The target is a bacterial protein annotated as part of a plasmid stabilization system, possibly a single domain of it. The site is a largely helical surface bordered by a strand, where hydrophobic side chains lie among charged and polar ones.

Target sequence: MYNLIIRPRAEKHFAKLPQKLQERVLKGLRKLESDPFQAGLDIKKLAGTQRSYRLRISEIRVIYQLDTNSHQVSVEDIDFRRTTTY

Starting nanobody: QVQLQESGGGLVQAGGSLRLSCTVSGRIYVTDPIGWFRQAAGKGREFVAAMFWKVGVTYHTDSVKGRFTISKDSAKNTMYLQMNSLKPEDTAVYYCAHTDRFVLTLTESTADNWGQGTQVTVSS

Backbone model:
Amino acid sequence: MYNLIIRPRAEKHFAKLPQKLQERVLKGLRKLESDPFQAGLDIKKLAGTQRSYRLRISEIRVIYQLDTNSHQVSVEDIDFRRTTTY
Amino acid sequence: QVQLQESGGGLVQAGGSLRLSCTVSGRIYVTDPIGWFRQAAGKGREFVAAMFWKVGVTYHTDSVKGRFTISKDSAKNTMYLQMNSLKPEDTAVYYCAHTDRFVLTLTESTADNWGQGTQVTVSS
């Protein structure tokens, strides 16, 4: 089990989400806290970083850093996926 | 400040049911967990169940899974703990607790606000 910390930017964005998305995000974050390596989580490592990852929950992207030595997950951002394309 | 007051404790026979109430005064934010702990005589406080008040996401310890249900009534600003299939081992003082910190797991060390407690006694 990991210690999950939610950084101020992520907390601010979370508070503005619609309640249904807040519910889904909380459930996803609890799964991440329990086991960040469990199957069924939609996770990708972010290229060019050592310990940053993206968890997808519905239309929400969660950016976090994982420290396996200290058993810590630091949630850096919670925001809608970008859909800007040409 | 959030103020918490428990009620609904009492004496009940094993296999019985009891519903505890926790009346909340003050503002609880969407990021605030609130929940129940219990303390048996001569033991430390043990987590029972918690929820995120505004969202309604709940969680509980394994030993009460399927027997206890946490819920709320927003109109009455009251959190409940419905306790079914009670066992003598459930005998304890039950406390409601809250923190204004955004934590996913409410613990004794992260809880900042506590009620005075209500005694639940389960006789065999």

Residues are numbered sequentially along each chain, not by an antibody scheme. All structures and binding effects here are computed estimates that await experimental testing.

The nanobody starts with all three binding loops on the target. In CDR1, V30 touches target A15 and T31 touches target F14. In CDR2, F52, V55 and V57 gather around target L26, K54 makes a backbone hydrogen bond with target Q19, and Y59 rests on target R30. CDR3 supplies F102, L104 and T105. Each trial modifies the incumbent, the best design so far, and substitutions always name binder residues.

## Trial 1: T99S+T105S

T99S+T105S is predicted to leave the complex about as stable as before. In CDR3, position 99 makes no steady target contact, while serine at 105 keeps threonine's hydroxyl and its hydrogen bond to target E33. Binder T31 gains a hydrogen bond to target E11 without evident benefit, and the starting design stays.

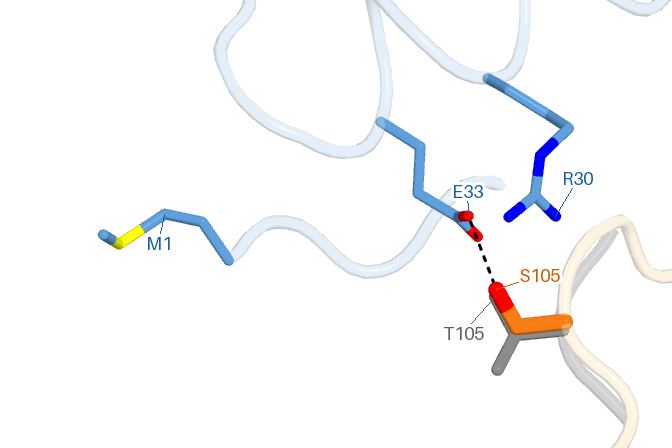
T105S near target M1, R30 and E33, with the old side chain gray, the new one orange and target residues blue. These views use one predicted model apiece and draw its polar contacts as dashes; the text counts only contacts that most of the models share.

## Trial 2: Y59F+F102Y

Modelled binding after Y59F+F102Y moves downward. In the incumbent, Y59 lies against target R30, and F102 sits among target I6, E11, F14 and L26. One ring loses a hydroxyl and the other gains one in mostly nonpolar surroundings. Either could be costly, but the variant cannot be placed reliably.

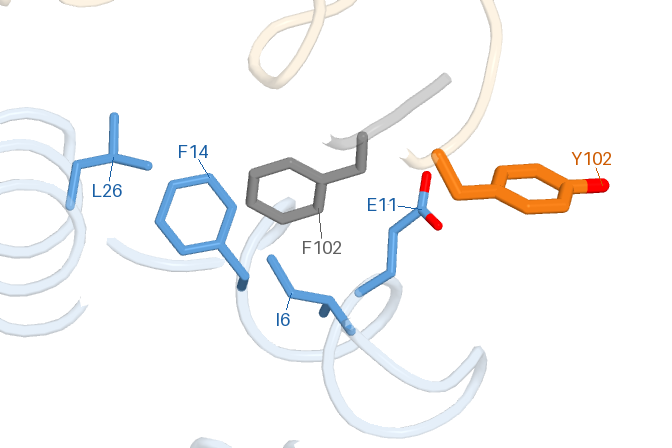
F102Y laid onto the incumbent's pose, beside target I6, E11, F14 and L26.

## Trial 3: F52V+F102Y+L104A

The F52V+F102Y+L104A variant trails the incumbent in predicted binding. Binder F52 normally touches target L26, and L104 reaches target L4, I6, L29 and R30. Shrinking both while making 102 more polar plausibly weakens hydrophobic packing, though no dependable pose confirms this.

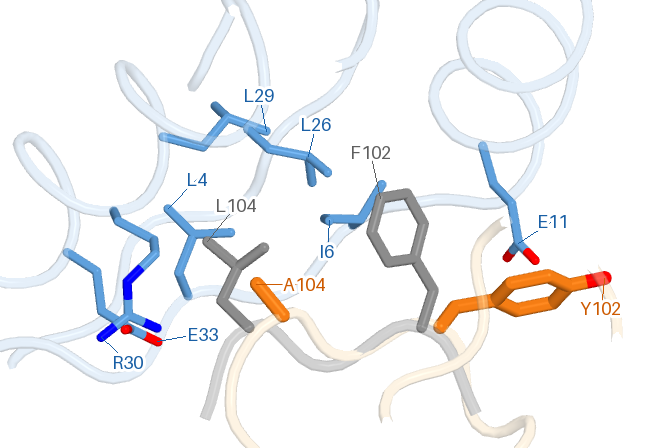
L104A and F102Y laid onto the incumbent's pose, with target residues including L4, I6, L26 and L29.

## Trial 4: V57Y+Y59K+T105S

V57Y+Y59K+T105S is predicted to destabilize the complex. The new arrangement is uncertain, so the old contacts are the only guide. Tyrosine may crowd the spot where V57 meets target E23 and L26, and lysine at 59 would bring a positive charge near target R30.

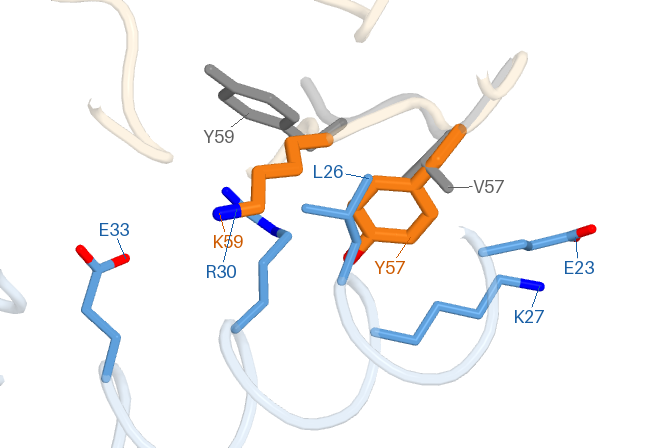
V57Y and Y59K laid onto the incumbent's pose, near target E23, L26, K27 and R30.

## Trial 5: D100S+A111V

Per the model, binding after D100S+A111V moves upward. Neither CDR3 position steadily touches the target before or after, and binder L104 even loses its contact with target L4, so the contacts do not explain the gain. Removing a charge or adding nonpolar bulk may influence the loop's shape. Both substitutions are carried forward.

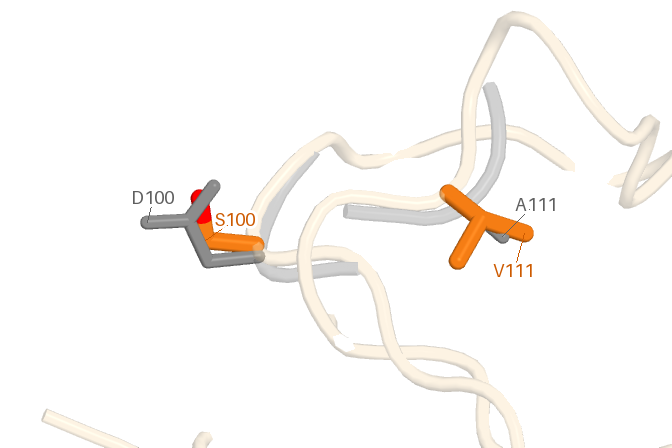
D100S and A111V, with no target residue close enough to draw.

## Trial 6: L104M+T105S

Computed binding by the L104M+T105S variant resembles the incumbent's. The pose, however, is different: residue 104 leaves target L29 and R30 for Q19, E23 and L26, and residue 105 loses its hydrogen bond to target E33. Similar outcomes can thus conceal different interfaces. The incumbent stays.

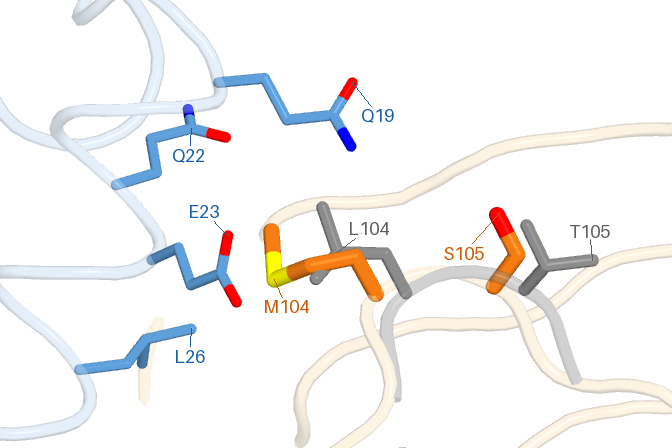
L104M and T105S near target Q19, Q22, E23 and L26, with the old binder laid onto the new pose.

## Trial 7: V57L+F102Y

V57L+F102Y strongly destabilizes the modelled complex. Residue 57 keeps target L26 but trades E23 for K27. Tyrosine at 102 still touches target E11 and forms a backbone-to-backbone hydrogen bond with I6, yet gives up phenylalanine's packing against I6, F14 and L26. Binder L104 also loses its backbone hydrogen bond to target R30. New contacts from binder V30, T31 and F52 apparently cannot compensate.

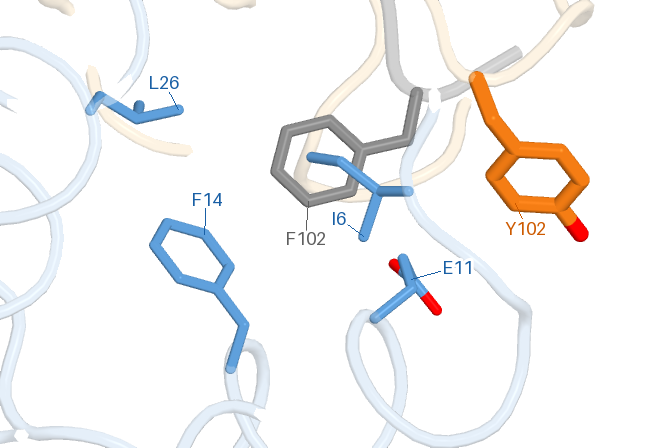
F102Y with target I6, E11, F14 and L26.

## Trial 8: V55R+Y59D+L104F

Predicted binding after V55R+Y59D+L104F drops sharply, and no trustworthy pose emerges. A long, charged arginine replaces the compact valine against target Q22, E23 and L26, while aspartate removes the ring lying on target R30. Phenylalanine at 104 may also fit poorly beside target L29. Any of these could contribute.

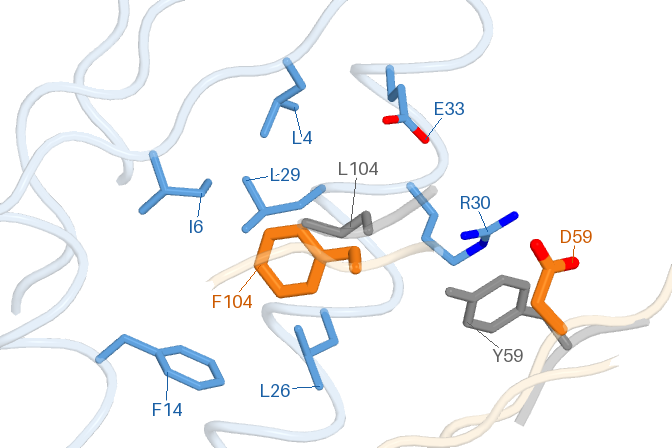
L104F and Y59D laid onto the incumbent's pose, with target residues including I6, L29, R30 and E33.

## Trial 9: P33Q+L104M

The P33Q+L104M variant far surpasses the incumbent in predicted binding. Where leucine touches target L29 and R30, methionine also reaches L4, I6, L26 and E33, keeping the backbone hydrogen bond to R30. Binder T105 adds its own hydrogen bond to that arginine.

Methionine's flexible, unbranched chain seems to suit this surface, but it brings no gain alongside T105S in trial 6. Replacing the CDR1 proline may therefore matter too, although binder position 33 has no steady target contact either way. Both substitutions are kept.

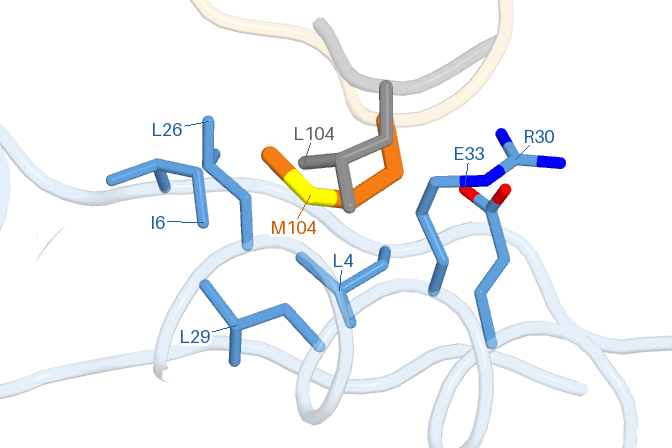
L104M with target L4, I6, L26, L29, R30 and E33.

## Trial 10: V30L+F52E+F102Y

V30L+F52E+F102Y is predicted to destabilize the complex greatly. The variant's placement is unresolved, but the old pose suggests liabilities: extra bulk against target A15, a carboxylate replacing the ring on target L26, and a hydroxyl near target I6 and F14. Burying polar groups without partners is generally expensive.

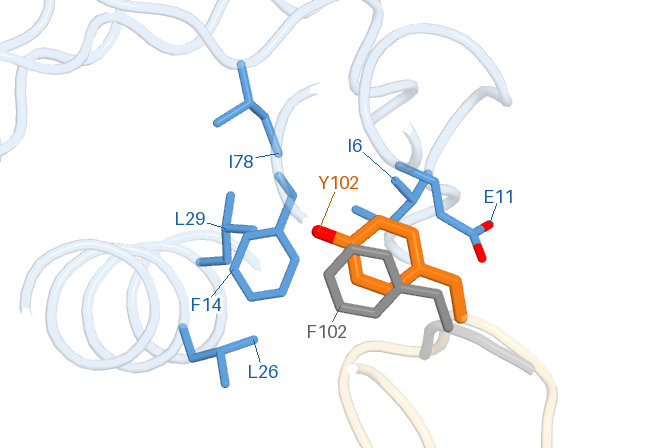
F102Y laid onto the incumbent's pose, among target I6, E11, F14, L26, L29 and I78.

## Trial 11: V30W+V57A+Y59W

Modelled binding after V30W+V57A+Y59W falls steeply. The tryptophans may be too large for the contacts with target A15 and R30, while alanine at 57 offers less surface to target E23 and L26. Without a reliable pose, these remain guesses.

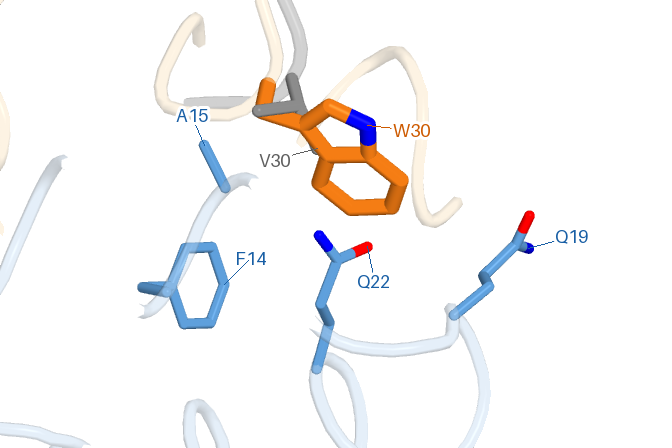
V30W laid onto the incumbent's pose, near target F14, A15, Q19 and Q22.

## Trial 12: T31D+F102Y

The T31D+F102Y variant lags far behind the incumbent in computed binding. The nanobody docks differently, with residue 31 leaving target F14 to form a salt bridge with target R30. Residue 102 moves from its largely hydrophobic patch to target E23 and K27. The new charge pair appears to be poor payment for the lost packing.

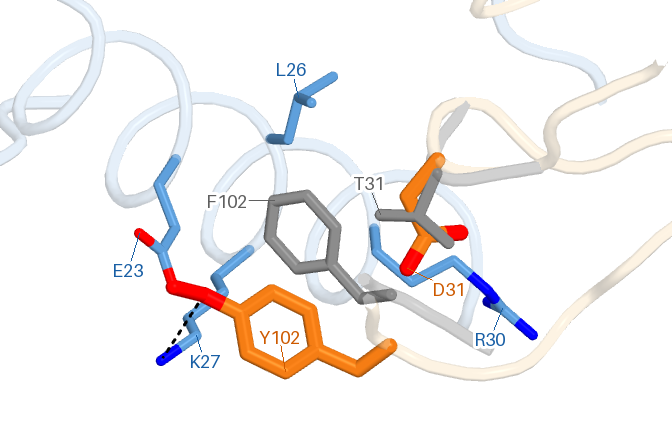
F102Y and T31D near target E23, L26, K27 and R30, with the old binder laid onto the new pose.

## Trial 13: W53Y+T105S+S109A

W53Y+T105S+S109A is predicted to stabilize the complex. Positions 53 in CDR2 and 109 in CDR3 have no steady target contact in either design. Serine at 105 keeps the hydrogen bond to target E33 but drops the one to R30. These contacts do not account for the improvement, and no single substitution can be credited. All three join the incumbent.

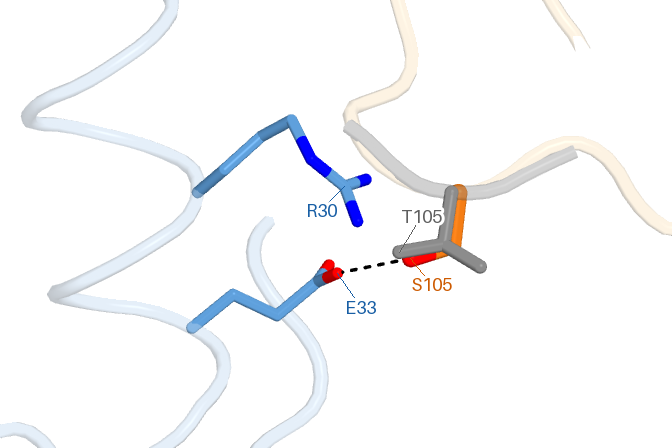
T105S beside target R30 and E33.

## Trial 14: I34L+M104I

Per the model, binding after I34L+M104I moves neither clearly up nor down. Position 34 in CDR1 makes no steady target contact. Isoleucine at 104 retains methionine's contacts except target L26, and binder S105 gains a hydrogen bond to target R30. Another sizeable aliphatic residue thus seems acceptable here, but the incumbent stays.

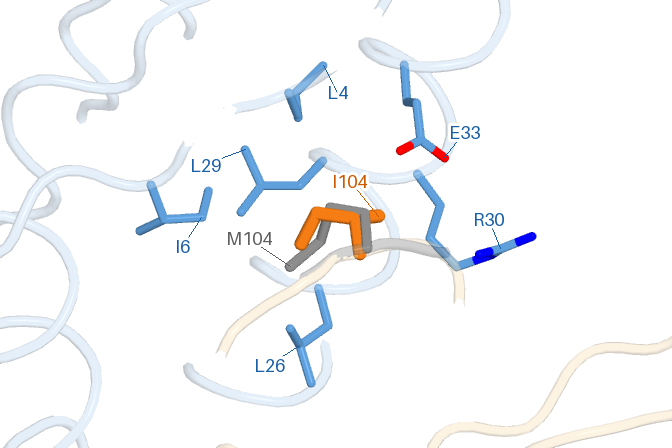
M104I with target L4, I6, L26, L29, R30 and E33.

## Trial 15: F52I+F102L+M104A

Predicted binding by the F52I+F102L+M104A variant trails the incumbent's. In a different pose, residue 52 still meets target L26, but 102 moves to target K27 and 104 only grazes target Q19 and E23. The smaller CDR3 side chains may be unable to hold the loop on the hydrophobic surface around target I6.

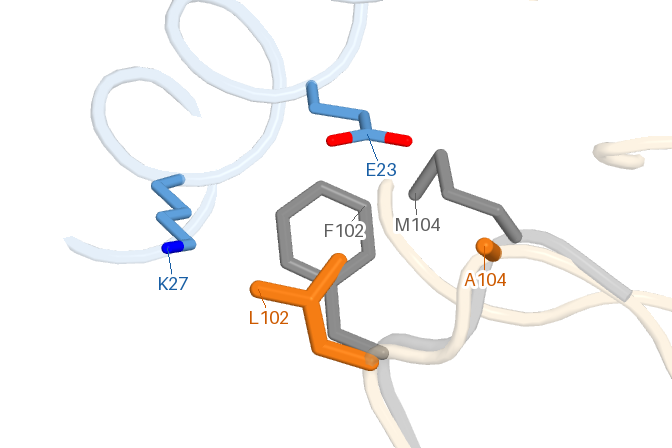
M104A and F102L near target E23 and K27, with the old binder laid onto the new pose.

## Trial 16: V57Y+Y59F+F102Y

V57Y+Y59F+F102Y greatly destabilizes the computed complex. The pose shifts, with residue 57 exchanging target E23 for R30, which residue 59 still touches. As in trial 7, Y102 bonds to the backbone of target I6 but loses the packing on I6, F14 and L26. Binder M104 loses target I6 and its backbone hydrogen bond to R30. Although binder V55 gains target F14, the disruption of CDR3 probably dominates.

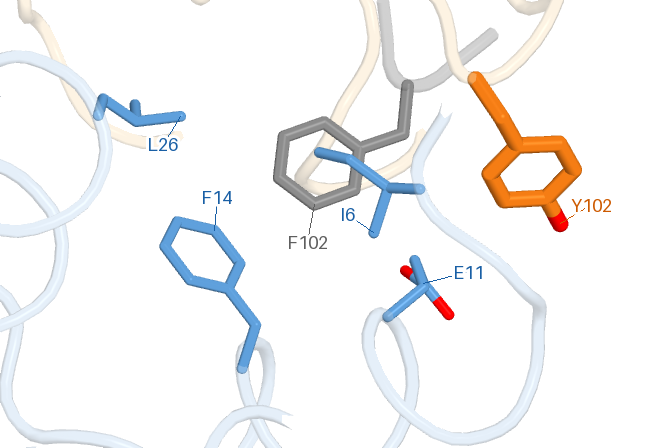
F102Y beside target I6, E11, F14 and L26.

## Trial 17: F52Y+F102H

Expected binding after F52Y+F102H moves far downward. Tyrosine at 52 maintains contact with target L26. Histidine at 102 behaves much as tyrosine does, touching target E11 and bonding to the I6 backbone while abandoning the hydrophobic packing. Binder V30 gains target F14, and M104 gains a backbone hydrogen bond with target L4. The decline despite these additions suggests that a polar ring is a poor replacement at 102.

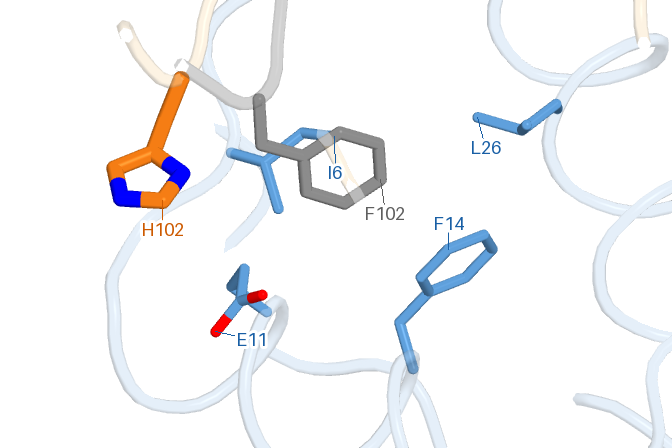
F102H with target I6, E11, F14 and L26.

## Trial 18: Q33E+S100D+M104L

The Q33E+S100D+M104L variant falls short of the incumbent in predicted binding. Leucine at 104 keeps target L4, I6, L29 and R30 but loses L26 and E33. Binder positions 33 and 100 become acidic, still without steady target contacts. Since isoleucine loses target L26 in trial 14 with little effect, that contact alone is an unlikely explanation, and the added charges may contribute. The incumbent is retained.

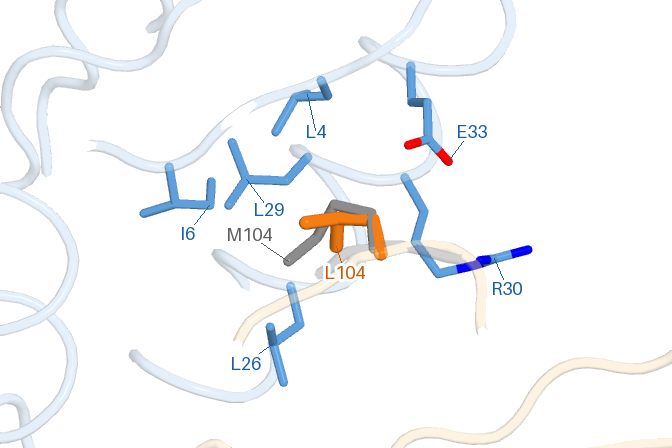
M104L with target L4, I6, L26, L29, R30 and E33.

## The final design and what the target favors

The best design is the one from trial 13, carrying P33Q+W53Y+D100S+L104M+T105S+S109A+A111V. It is predicted to bind far better than the starting nanobody, and its interface is modelled with confidence.

Final sequence: QVQLQESGGGLVQAGGSLRLSCTVSGRIYVTDQIGWFRQAAGKGREFVAAMFYKVGVTYHTDSVKGRFTISKDSAKNTMYLQMNSLKPEDTAVYYCAHTSRFVMSLTEATVDNWGQGTQVTVSS

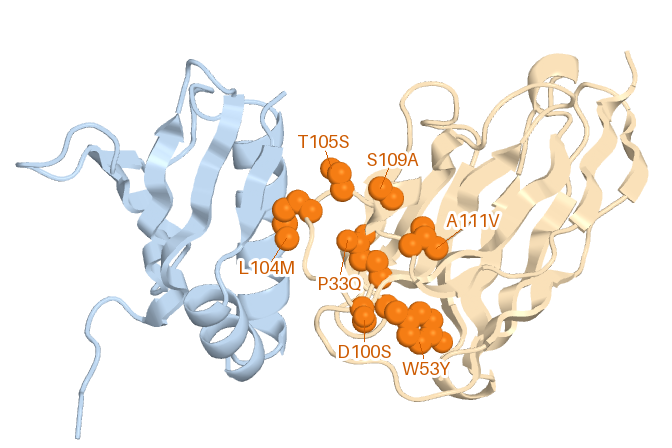
The whole final complex, with the target pale blue, the binder pale orange and side chains that differ from the start as orange spheres.

The predictions favor a hydrophobic pair in CDR3. Phenylalanine at 102 covers target I6, E11, F14 and L26, and every variant replacing it fares worse, though each carries other substitutions too. Position 104 suits methionine, or isoleucine in the one combination tried, spanning from target L4 and I6 to the helix at L29 and R30. A small hydroxyl side chain at 105 supplies the hydrogen bond to target E33.

Around that pair, the favored designs keep binder V30 and T31 against target A15 and F14, F52 and the compact V55 and V57 around target L26, and Y59 on target R30. Loop positions without steady target contacts also deserve attention, since every predicted improvement includes at least one.

The predictions argue against polar rings at 102, shrinking the hydrophobic pair, and adding charge or much bulk at the surrounding CDR1 and CDR2 contacts, though these warnings rest on combined substitutions. Above all, they favor preserving nonpolar packing on target I6, F14 and L26 over trading it for a new hydrogen bond or salt bridge.